The starting design is a 63-residue minibinder, modeled against an Hpt domain-containing protein from Paraburkholderia phenoliruptrix.

Target sequence: MNRSPEPFDRRYLHALVEEGLNLSAFLDGWCQAMCDDLNRLRELQREGDFAPVPRLLHRLSGALGLVGAHSLMEALRQGQAAASGQDGASIDLLAERIQTLIGQLQAVGDEHGAACHD

Starting design: MSPSERREARQGMIYIVKNYDFEGGEESRALYRPYYDIIKNSMSEEAFEELVEDARRVYEAEQ

Predicted starting complex, target first:
């Protein structure tokens, strides 16, 4: 098991709470929506249908911005030019990084929900 | 938590709301709808209304 597979900023998440966001509810929804997007991306690759992929990657980039994942946002934008869909390897690597981030943020959401009880 | 960190986090949410409510045609709204809904459902109605007002001010300042 990798110890630091994908960087994320806990202070950014706490800032969201300070701005009025229920972090547990937000991360549950965010993680579900991100999983749905990744599932759709993998389905498109399996079917060989690459026409919707650029819009899906653009949406993923915006969603990553919501949690302050700027490094991965940049990787997504740079990978767009290389990922033409010919072998899918760069898309697979990005999807793996996003999947790792989802797992990490789900754990944060679980911790925050538990911490709300005295 | 520094004021700049809070401002940056709020700006991320403002970006989604601005693109959904003010900048977008049908394509932009469809693109941002899942995350717009998540933000809306994750805060009080009053807090979300203030976020929308902030997004409107940002949009207007960009015009």
């Amino acid at each position: 098991m990798n110890r630091s597979p994908e960087p994320f900023d806990r202070r950014y998440l706490h800032a969201l709470v300070e701005e009025g966001l229920n972090l547990s509810a937000f991360l549950d929804g965010w993680c579900q929506a991100m999983c749905d997007d990744l599932n759709r991306l993998r389905e498109l690759q399996r079917e060989g249908d690459f026409a919707p992929v650029p819009r899906l990657l653009h949406r993923l980039s915006g969603a990553l911005g919501l949690v302050g994942a700027h490094s991965l946002m940049e990787a997504l934008r740079q990978g767009q030019a290389a990922a033409s869909g010919q072998d899918g390897a760069s898309i697979d690597l990005l999807a793996e990084r996003i999947q790792t981030l989802i797992g990490q943020l789900q754990a944060v959401g679980d911790e925050h929900g538990a911490a709300c009880h005295d | 938590m520094s004021p700049s960190e809070r401002r940056e986090a709020r700006q991320g949410m403002i970006y989604i709301v601005k693109n959904y409510d003010f900048e977008g045609g049908e394509e932009s709204r469809a693109l941002y709808r899942p995350y717009y809904d998540i933000i809306k459902n994750s805060m009080s109605e009053e807090a979300f209304e203030e976020l929308v007002e902030d997004a409107r001010r940002v949009y207007e300042a960009e015009q």

The binder's first helix lies along target residues Arg11 to Glu19 and reaches Leu66. Its second runs from target His58 and Arg59, past Trp30 and Phe26, to the loop around Leu21. All structures here are modeled, so read every effect on binding as a prediction. Each design mutates the running best, initially this starting design.

## Glu5Phe and Arg6His

In helix 1, Glu5 forms a salt bridge with target Arg11, while Arg6 pairs with target Glu19 and hydrogen-bonds to Glu18's backbone. Is predicted binding lower or higher after Glu5Phe and Arg6His? Neither; it is essentially the same, so the starting design stays.

Phe5 rests on target Asp9, Arg11 and Tyr12, and His6 hydrogen-bonds to Glu18. New packing may offset the lost salt bridges.

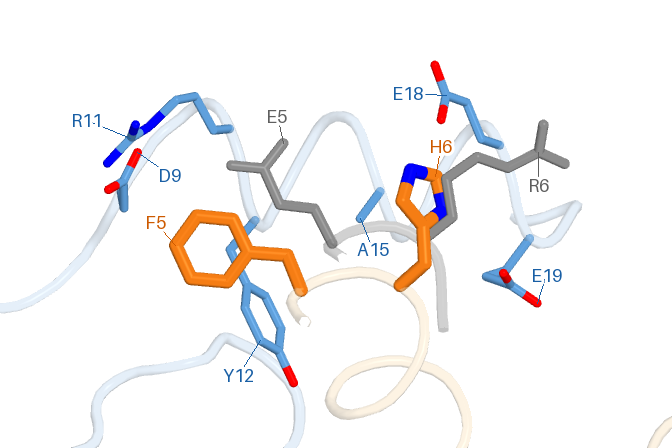
Glu5Phe and Arg6His near target Arg11, Tyr12, Glu18 and Glu19, with old side chains gray, new ones orange and target residues blue. Dashes in these pictures mark polar contacts in a single prediction; only those that persist from model to model count as bonds in the text.

## Ile38Leu

Ile38, in helix 2, sits against target Phe26 and Gly29. Judge the Ile38Leu variant: does predicted binding drop? Yes, it drops.

Leucine keeps both contacts and adds target Trp30, so the contacts don't explain the loss. Its different branching may fit less comfortably.

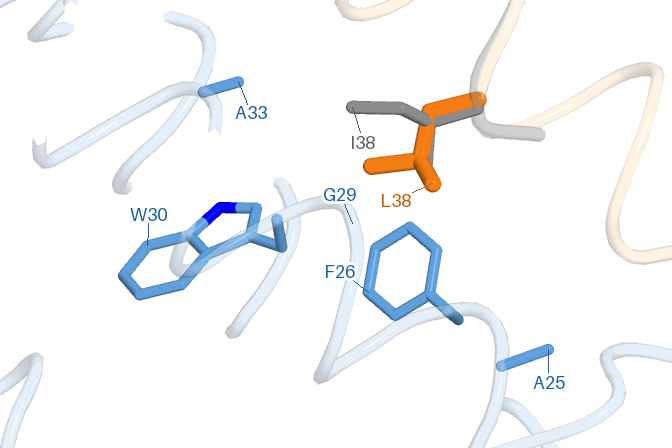
Ile38Leu beside target Phe26, Gly29 and Trp30.

## Ile39Ala

Next along helix 2, Ile39 leans on target Leu66. Which direction does modeled binding move with Ile39Ala? Steeply downward.

Alanine hardly reaches Leu66, and binder Arg6 loses its hold on target Glu18. A lone methyl group probably leaves this hydrophobic spot underfilled.

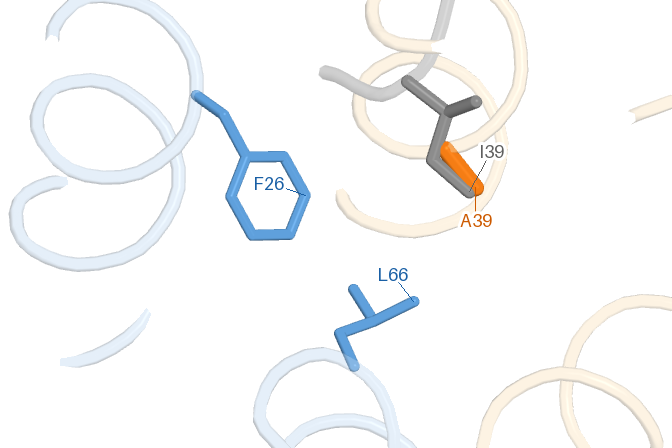
Ile39Ala with target Phe26 and Leu66.

## Pro34Leu and Tyr35Val

Mid-helix 2, Pro34 touches target Arg59. Tyr35 nestles among target Trp30, Ala33, Met34, Arg59, Ala63 and Leu66 and hydrogen-bonds to Asp37. Are Pro34Leu and Tyr35Val tolerated without loss of predicted affinity? No, affinity is lost.

Leu34 adds target Ala33, but Val35 retains only Ala63 and Leu66. Losing the ring and its hydroxyl is the likelier cause, though the mutations come together.

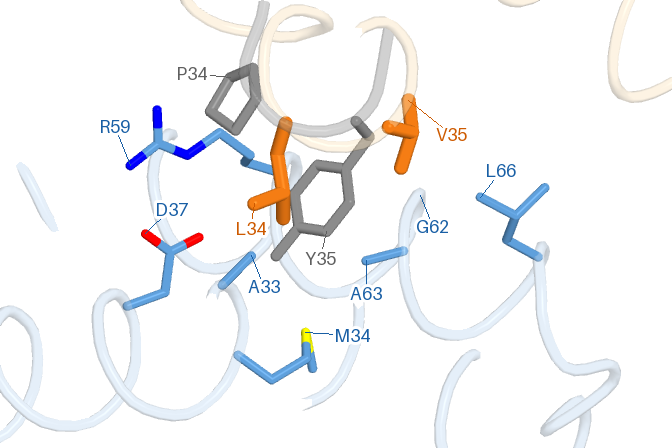
Pro34Leu and Tyr35Val among target Ala33, Asp37, Arg59, Ala63 and Leu66.

## Glu5Leu and Ser42Ala

Glu5 pairs with target Arg11. Ser42, at the end of helix 2, touches target Leu21 and Phe26 and hydrogen-bonds to the backbones of Asn22 and Phe26. With Glu5Leu and Ser42Ala, is predicted binding better, worse or the same? Better, and this becomes the running best.

Leu5 lies against target Arg11 and Tyr12. Ala42 gives up the hydrogen bond to Phe26, keeps the one to Asn22 and adds Ala25. Both sites may suit nonpolar side chains, but neither mutation can claim the gain alone.

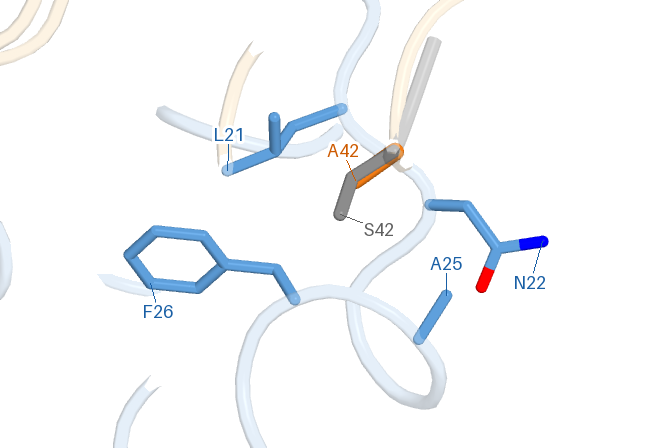
Ser42Ala beside target Leu21, Asn22, Ala25 and Phe26.

## Ala47Asn

Ala47, in helix 3, has no lasting contact with the target. Is computed binding lower or higher after Ala47Asn? It is about the same, and the mutation is not kept.

Asparagine only grazes target Gly20, probably too peripheral a contact to matter.

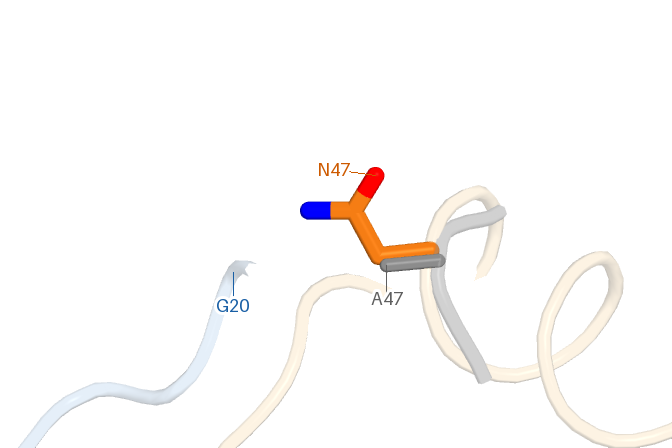
Ala47Asn near target Gly20.

## Glu27Ala and Ala42Tyr

In helix 2, Glu27 makes a backbone hydrogen bond with target Arg55, and Ala42 fits against target Leu21, Ala25 and Phe26. Does predicted binding drop with Glu27Ala and Ala42Tyr? Yes, sharply.

Ala27 loses steady contact, while Tyr42 holds target Asn22 and Ala25 but lets go of Leu21 and Phe26. The ring may be too bulky, though either mutation could be responsible.

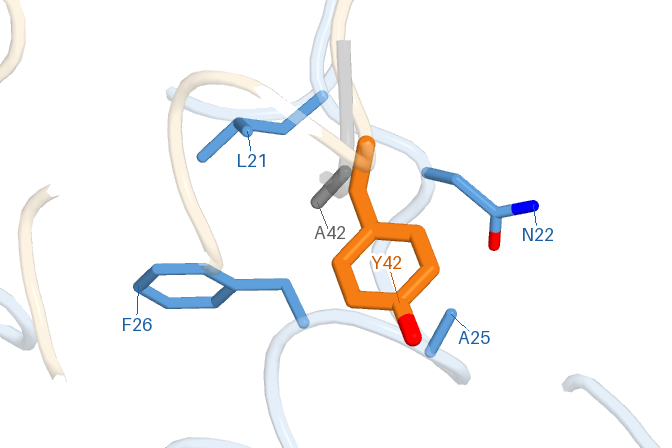
Ala42Tyr with target Leu21, Asn22, Ala25 and Phe26.

## Leu31Ser

Leu31, in helix 2, lies against target Arg55 and Arg59. Which way does predicted binding move with Leu31Ser? Downward.

Serine preserves only a backbone hydrogen bond with Arg59. Arginine's long carbon chain offers a greasy surface, which serine is probably too short and polar to cover.

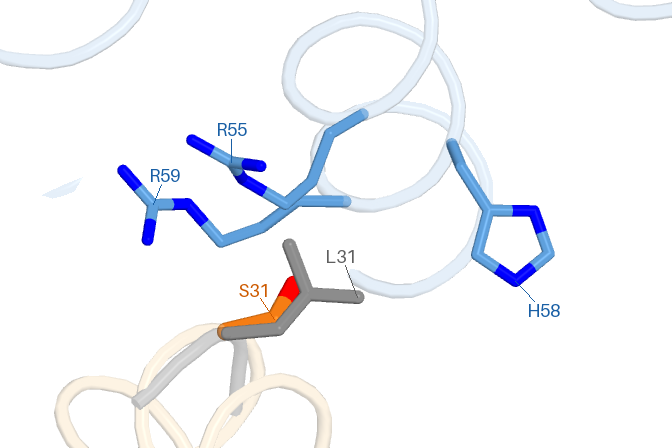
Leu31Ser beside target Arg55, His58 and Arg59.

## Gly12Pro

Gly12, in helix 1, just brushes target Leu66. Is Gly12Pro tolerated without loss of modeled affinity? Yes, and affinity even improves, giving a new running best.

Proline settles onto target Gly65 and Leu66. It often disrupts helices, but here its ring seems to fill space that glycine leaves empty.

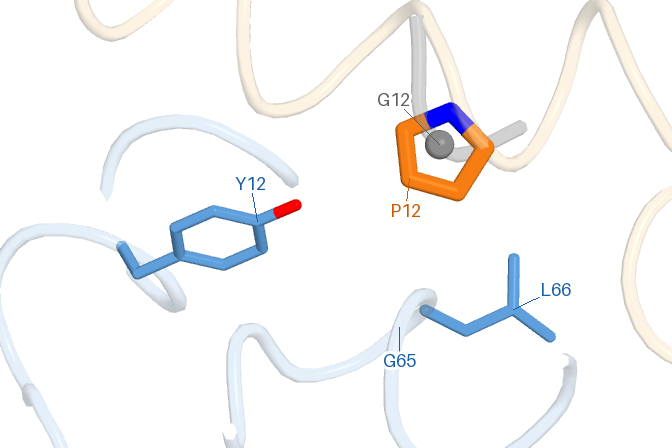
Gly12Pro with target Tyr12, Gly65 and Leu66.

## Glu8Gln

Glu8, in helix 1, touches target Tyr12 and hydrogen-bonds to His70. Is Glu8Gln predicted to bind better than the running best, worse or the same? About the same, so Glu8 stays.

Glutamine trades those contacts for a backbone hydrogen bond with Tyr12, suggesting that the charge and the His70 bond add little.

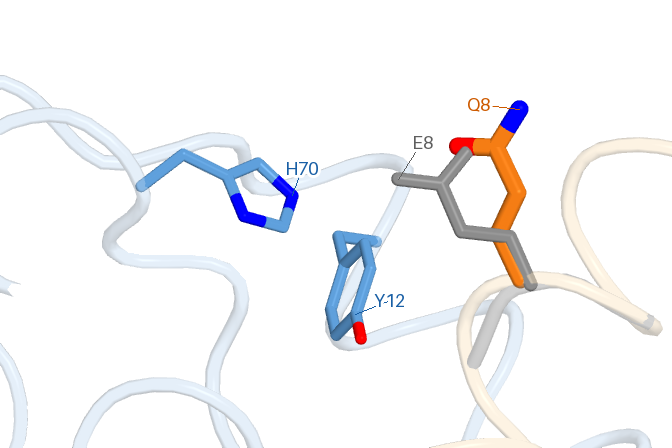
Glu8Gln between target Tyr12 and His70.

## Arg10Lys and Met43Val

Arg10, in helix 1, forms a salt bridge with target Glu19. Met43, just past helix 2, covers target Gly20 and Leu21. Is predicted binding lower or higher after Arg10Lys and Met43Val? Much lower.

Lys10 scarcely meets Glu19, Val43 retains only Leu21, and binder Arg6 loses contacts with target Glu18. Both replacements are shorter, so reach may matter at either site.

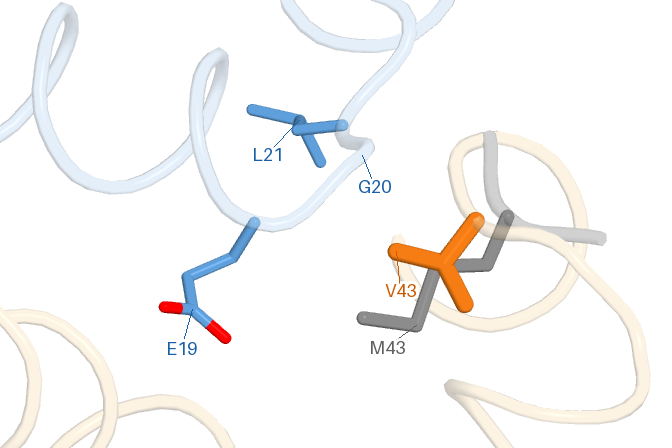
Met43Val beside target Glu19, Gly20 and Leu21.

## Leu5Val and Arg6Lys

Leu5 now spans target Arg11, Tyr12 and Ala15, and Arg6 bridges target Glu18 and Glu19. Judge the variant with Leu5Val and Arg6Lys: does computed binding drop? Yes, by a wide margin.

Val5 touches only Arg11. Lys6 pairs with Glu18 but loses its backbone and Glu19. Keeping the charge is apparently not enough when both positions cover less of the target.

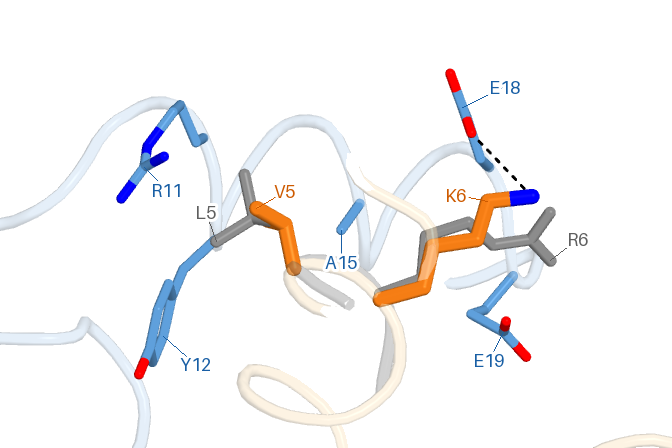
Leu5Val and Arg6Lys facing target Arg11, Tyr12, Ala15, Glu18 and Glu19.

## Met1Ser and Ile38Val

Met1, at the binder's tip, rests on target His14, Ala15 and Glu18, and Ile38 on target Phe26 and Gly29. Which direction does predicted binding move with Met1Ser and Ile38Val? Upward, and both join the running best.

Ser1 hydrogen-bonds to Glu18, and Val38 adds target Trp30. Leucine also reached Trp30 and fared worse, so that contact alone is no explanation. The new hydrogen bonds, valine's compact shape or both may help.

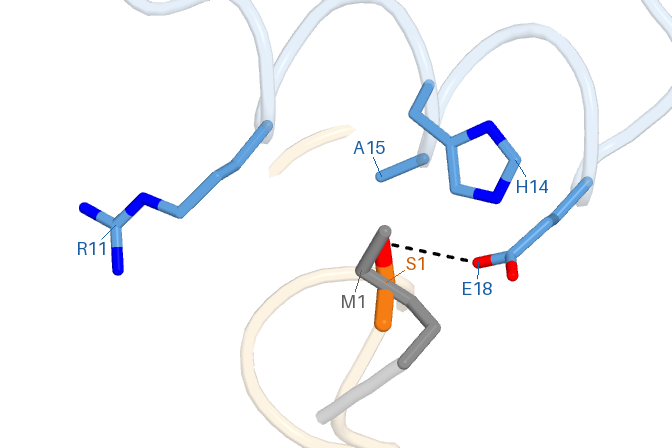
Met1Ser near target His14, Ala15 and Glu18.

## Ile16Leu and Ala42Tyr

Ile16, in helix 1, contacts target Leu66, while Ala42 sits against target Ala25 and Phe26. Are Ile16Leu and Ala42Tyr tolerated without loss of predicted affinity? No, it falls.

Both positions keep their partners, but binder Met13 and Ile39 slip off Leu66. Either mutation might disturb the surrounding packing.

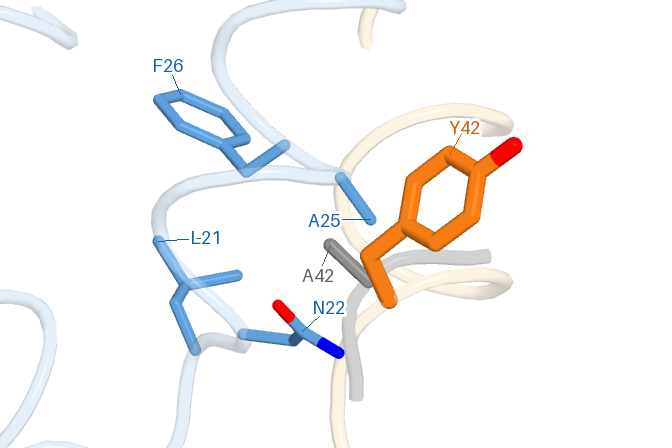
Ala42Tyr near target Asn22, Ala25 and Phe26.

## Ile39Ala

Ile39 still leans on target Leu66, now with binder Pro12 touching it too. Does Ile39Ala make modeled binding better, worse or the same here? Worse.

Ala39 makes no steady target contact, and binder Arg6 again loosens from target Glu18. The position seems to need hydrophobic bulk in both backgrounds.

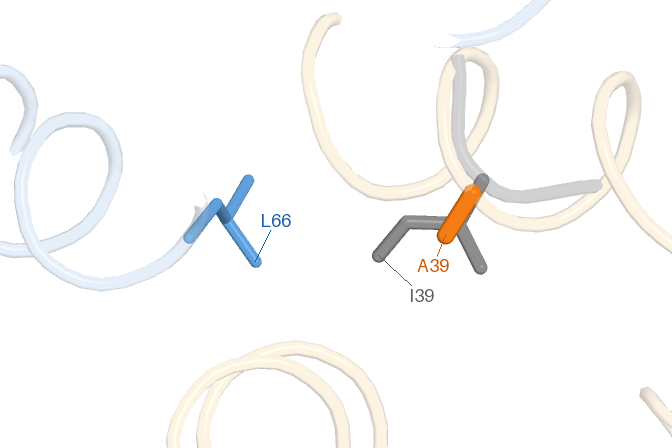
Ile39Ala opposite target Leu66.

## Leu31Ile and Tyr32Asn

In helix 2, Leu31 lies on target Arg59 and Tyr32 hydrogen-bonds to target His58. Is predicted binding lower or higher after Leu31Ile and Tyr32Asn? Essentially unchanged, and neither is kept.

Ile31 covers target Arg55 and Arg59, while Asn32 loses contact. The His58 bond may be dispensable, or isoleucine may compensate for it.

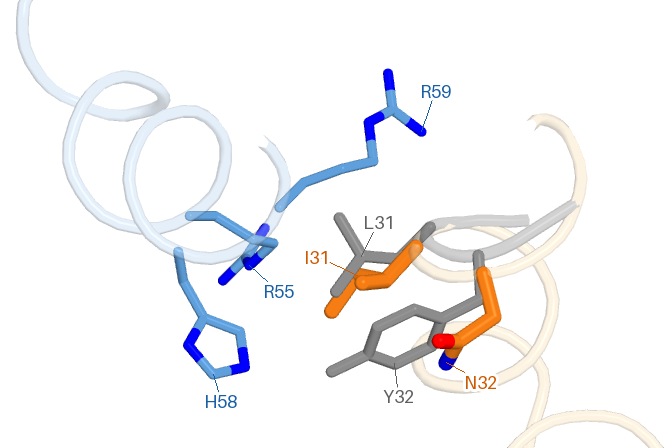
Leu31Ile and Tyr32Asn beside target Arg55, His58 and Arg59.

## Met13Pro and Ala42Met

Met13, in helix 1, touches target Leu21 and Leu66, and Ala42 adjoins target Asn22, Ala25 and Phe26. Does predicted binding drop with Met13Pro and Ala42Met? Yes, drastically.

The complex cannot be modeled reliably, so there are no contacts to interpret. A second consecutive proline could distort helix 1, or methionine could crowd position 42.

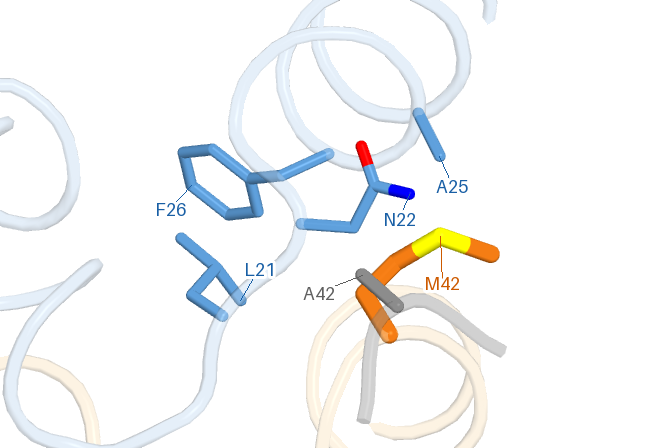
Ala42Met with target Leu21, Asn22, Ala25 and Phe26.

## What this target wants

The best design carries Met1Ser, Glu5Leu, Gly12Pro, Ile38Val and Ser42Ala. It is predicted to bind far better than the starting design, with a confidently modeled interface.

Final design: SSPSLRREARQPMIYIVKNYDFEGGEESRALYRPYYDVIKNAMSEEAFEELVEDARRVYEAEQ

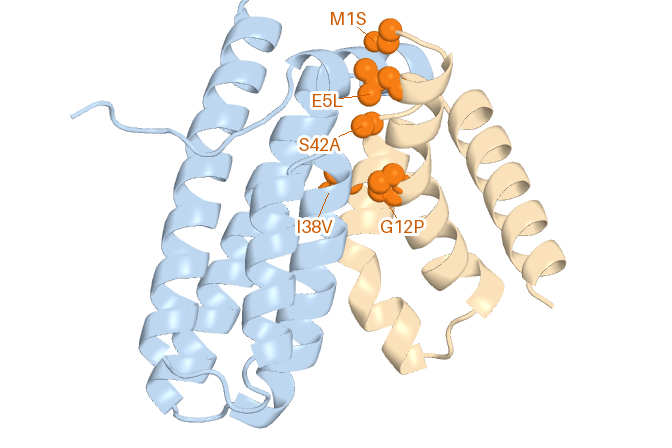
The final complex, with the target pale blue, the binder pale orange and side chains that differ from the start as orange spheres.

The predictions favor hydrophobic cover around target Leu66. Binder Pro12 and Ile39 have the clearest support from single mutations, and Met13 and Ile16 share that patch. They also favor a leucine-sized nonpolar residue at binder position 31, against target Arg59.

Other preferences rest mostly on paired mutations and are less certain. Binder Tyr35 appears to anchor helix 2, with its ring among target Trp30, Met34 and Ala63 and a hydrogen bond to Asp37. Binder Arg6 and Arg10 suit target Glu18 and Glu19, supported by Ser1 and a sizable nonpolar residue at position 5. Near target Phe26 and Leu21, the favored binder residues are valine or isoleucine at 38, alanine at 42 and methionine at 43. Positions 8, 47 and perhaps 32 look more forgiving.

The predictions argue against shrinking binder positions 31, 35 or 39 and against leucine at 38. More tentatively, they discourage bulk at 42, proline at 13 and lysine in place of Arg6 or Arg10.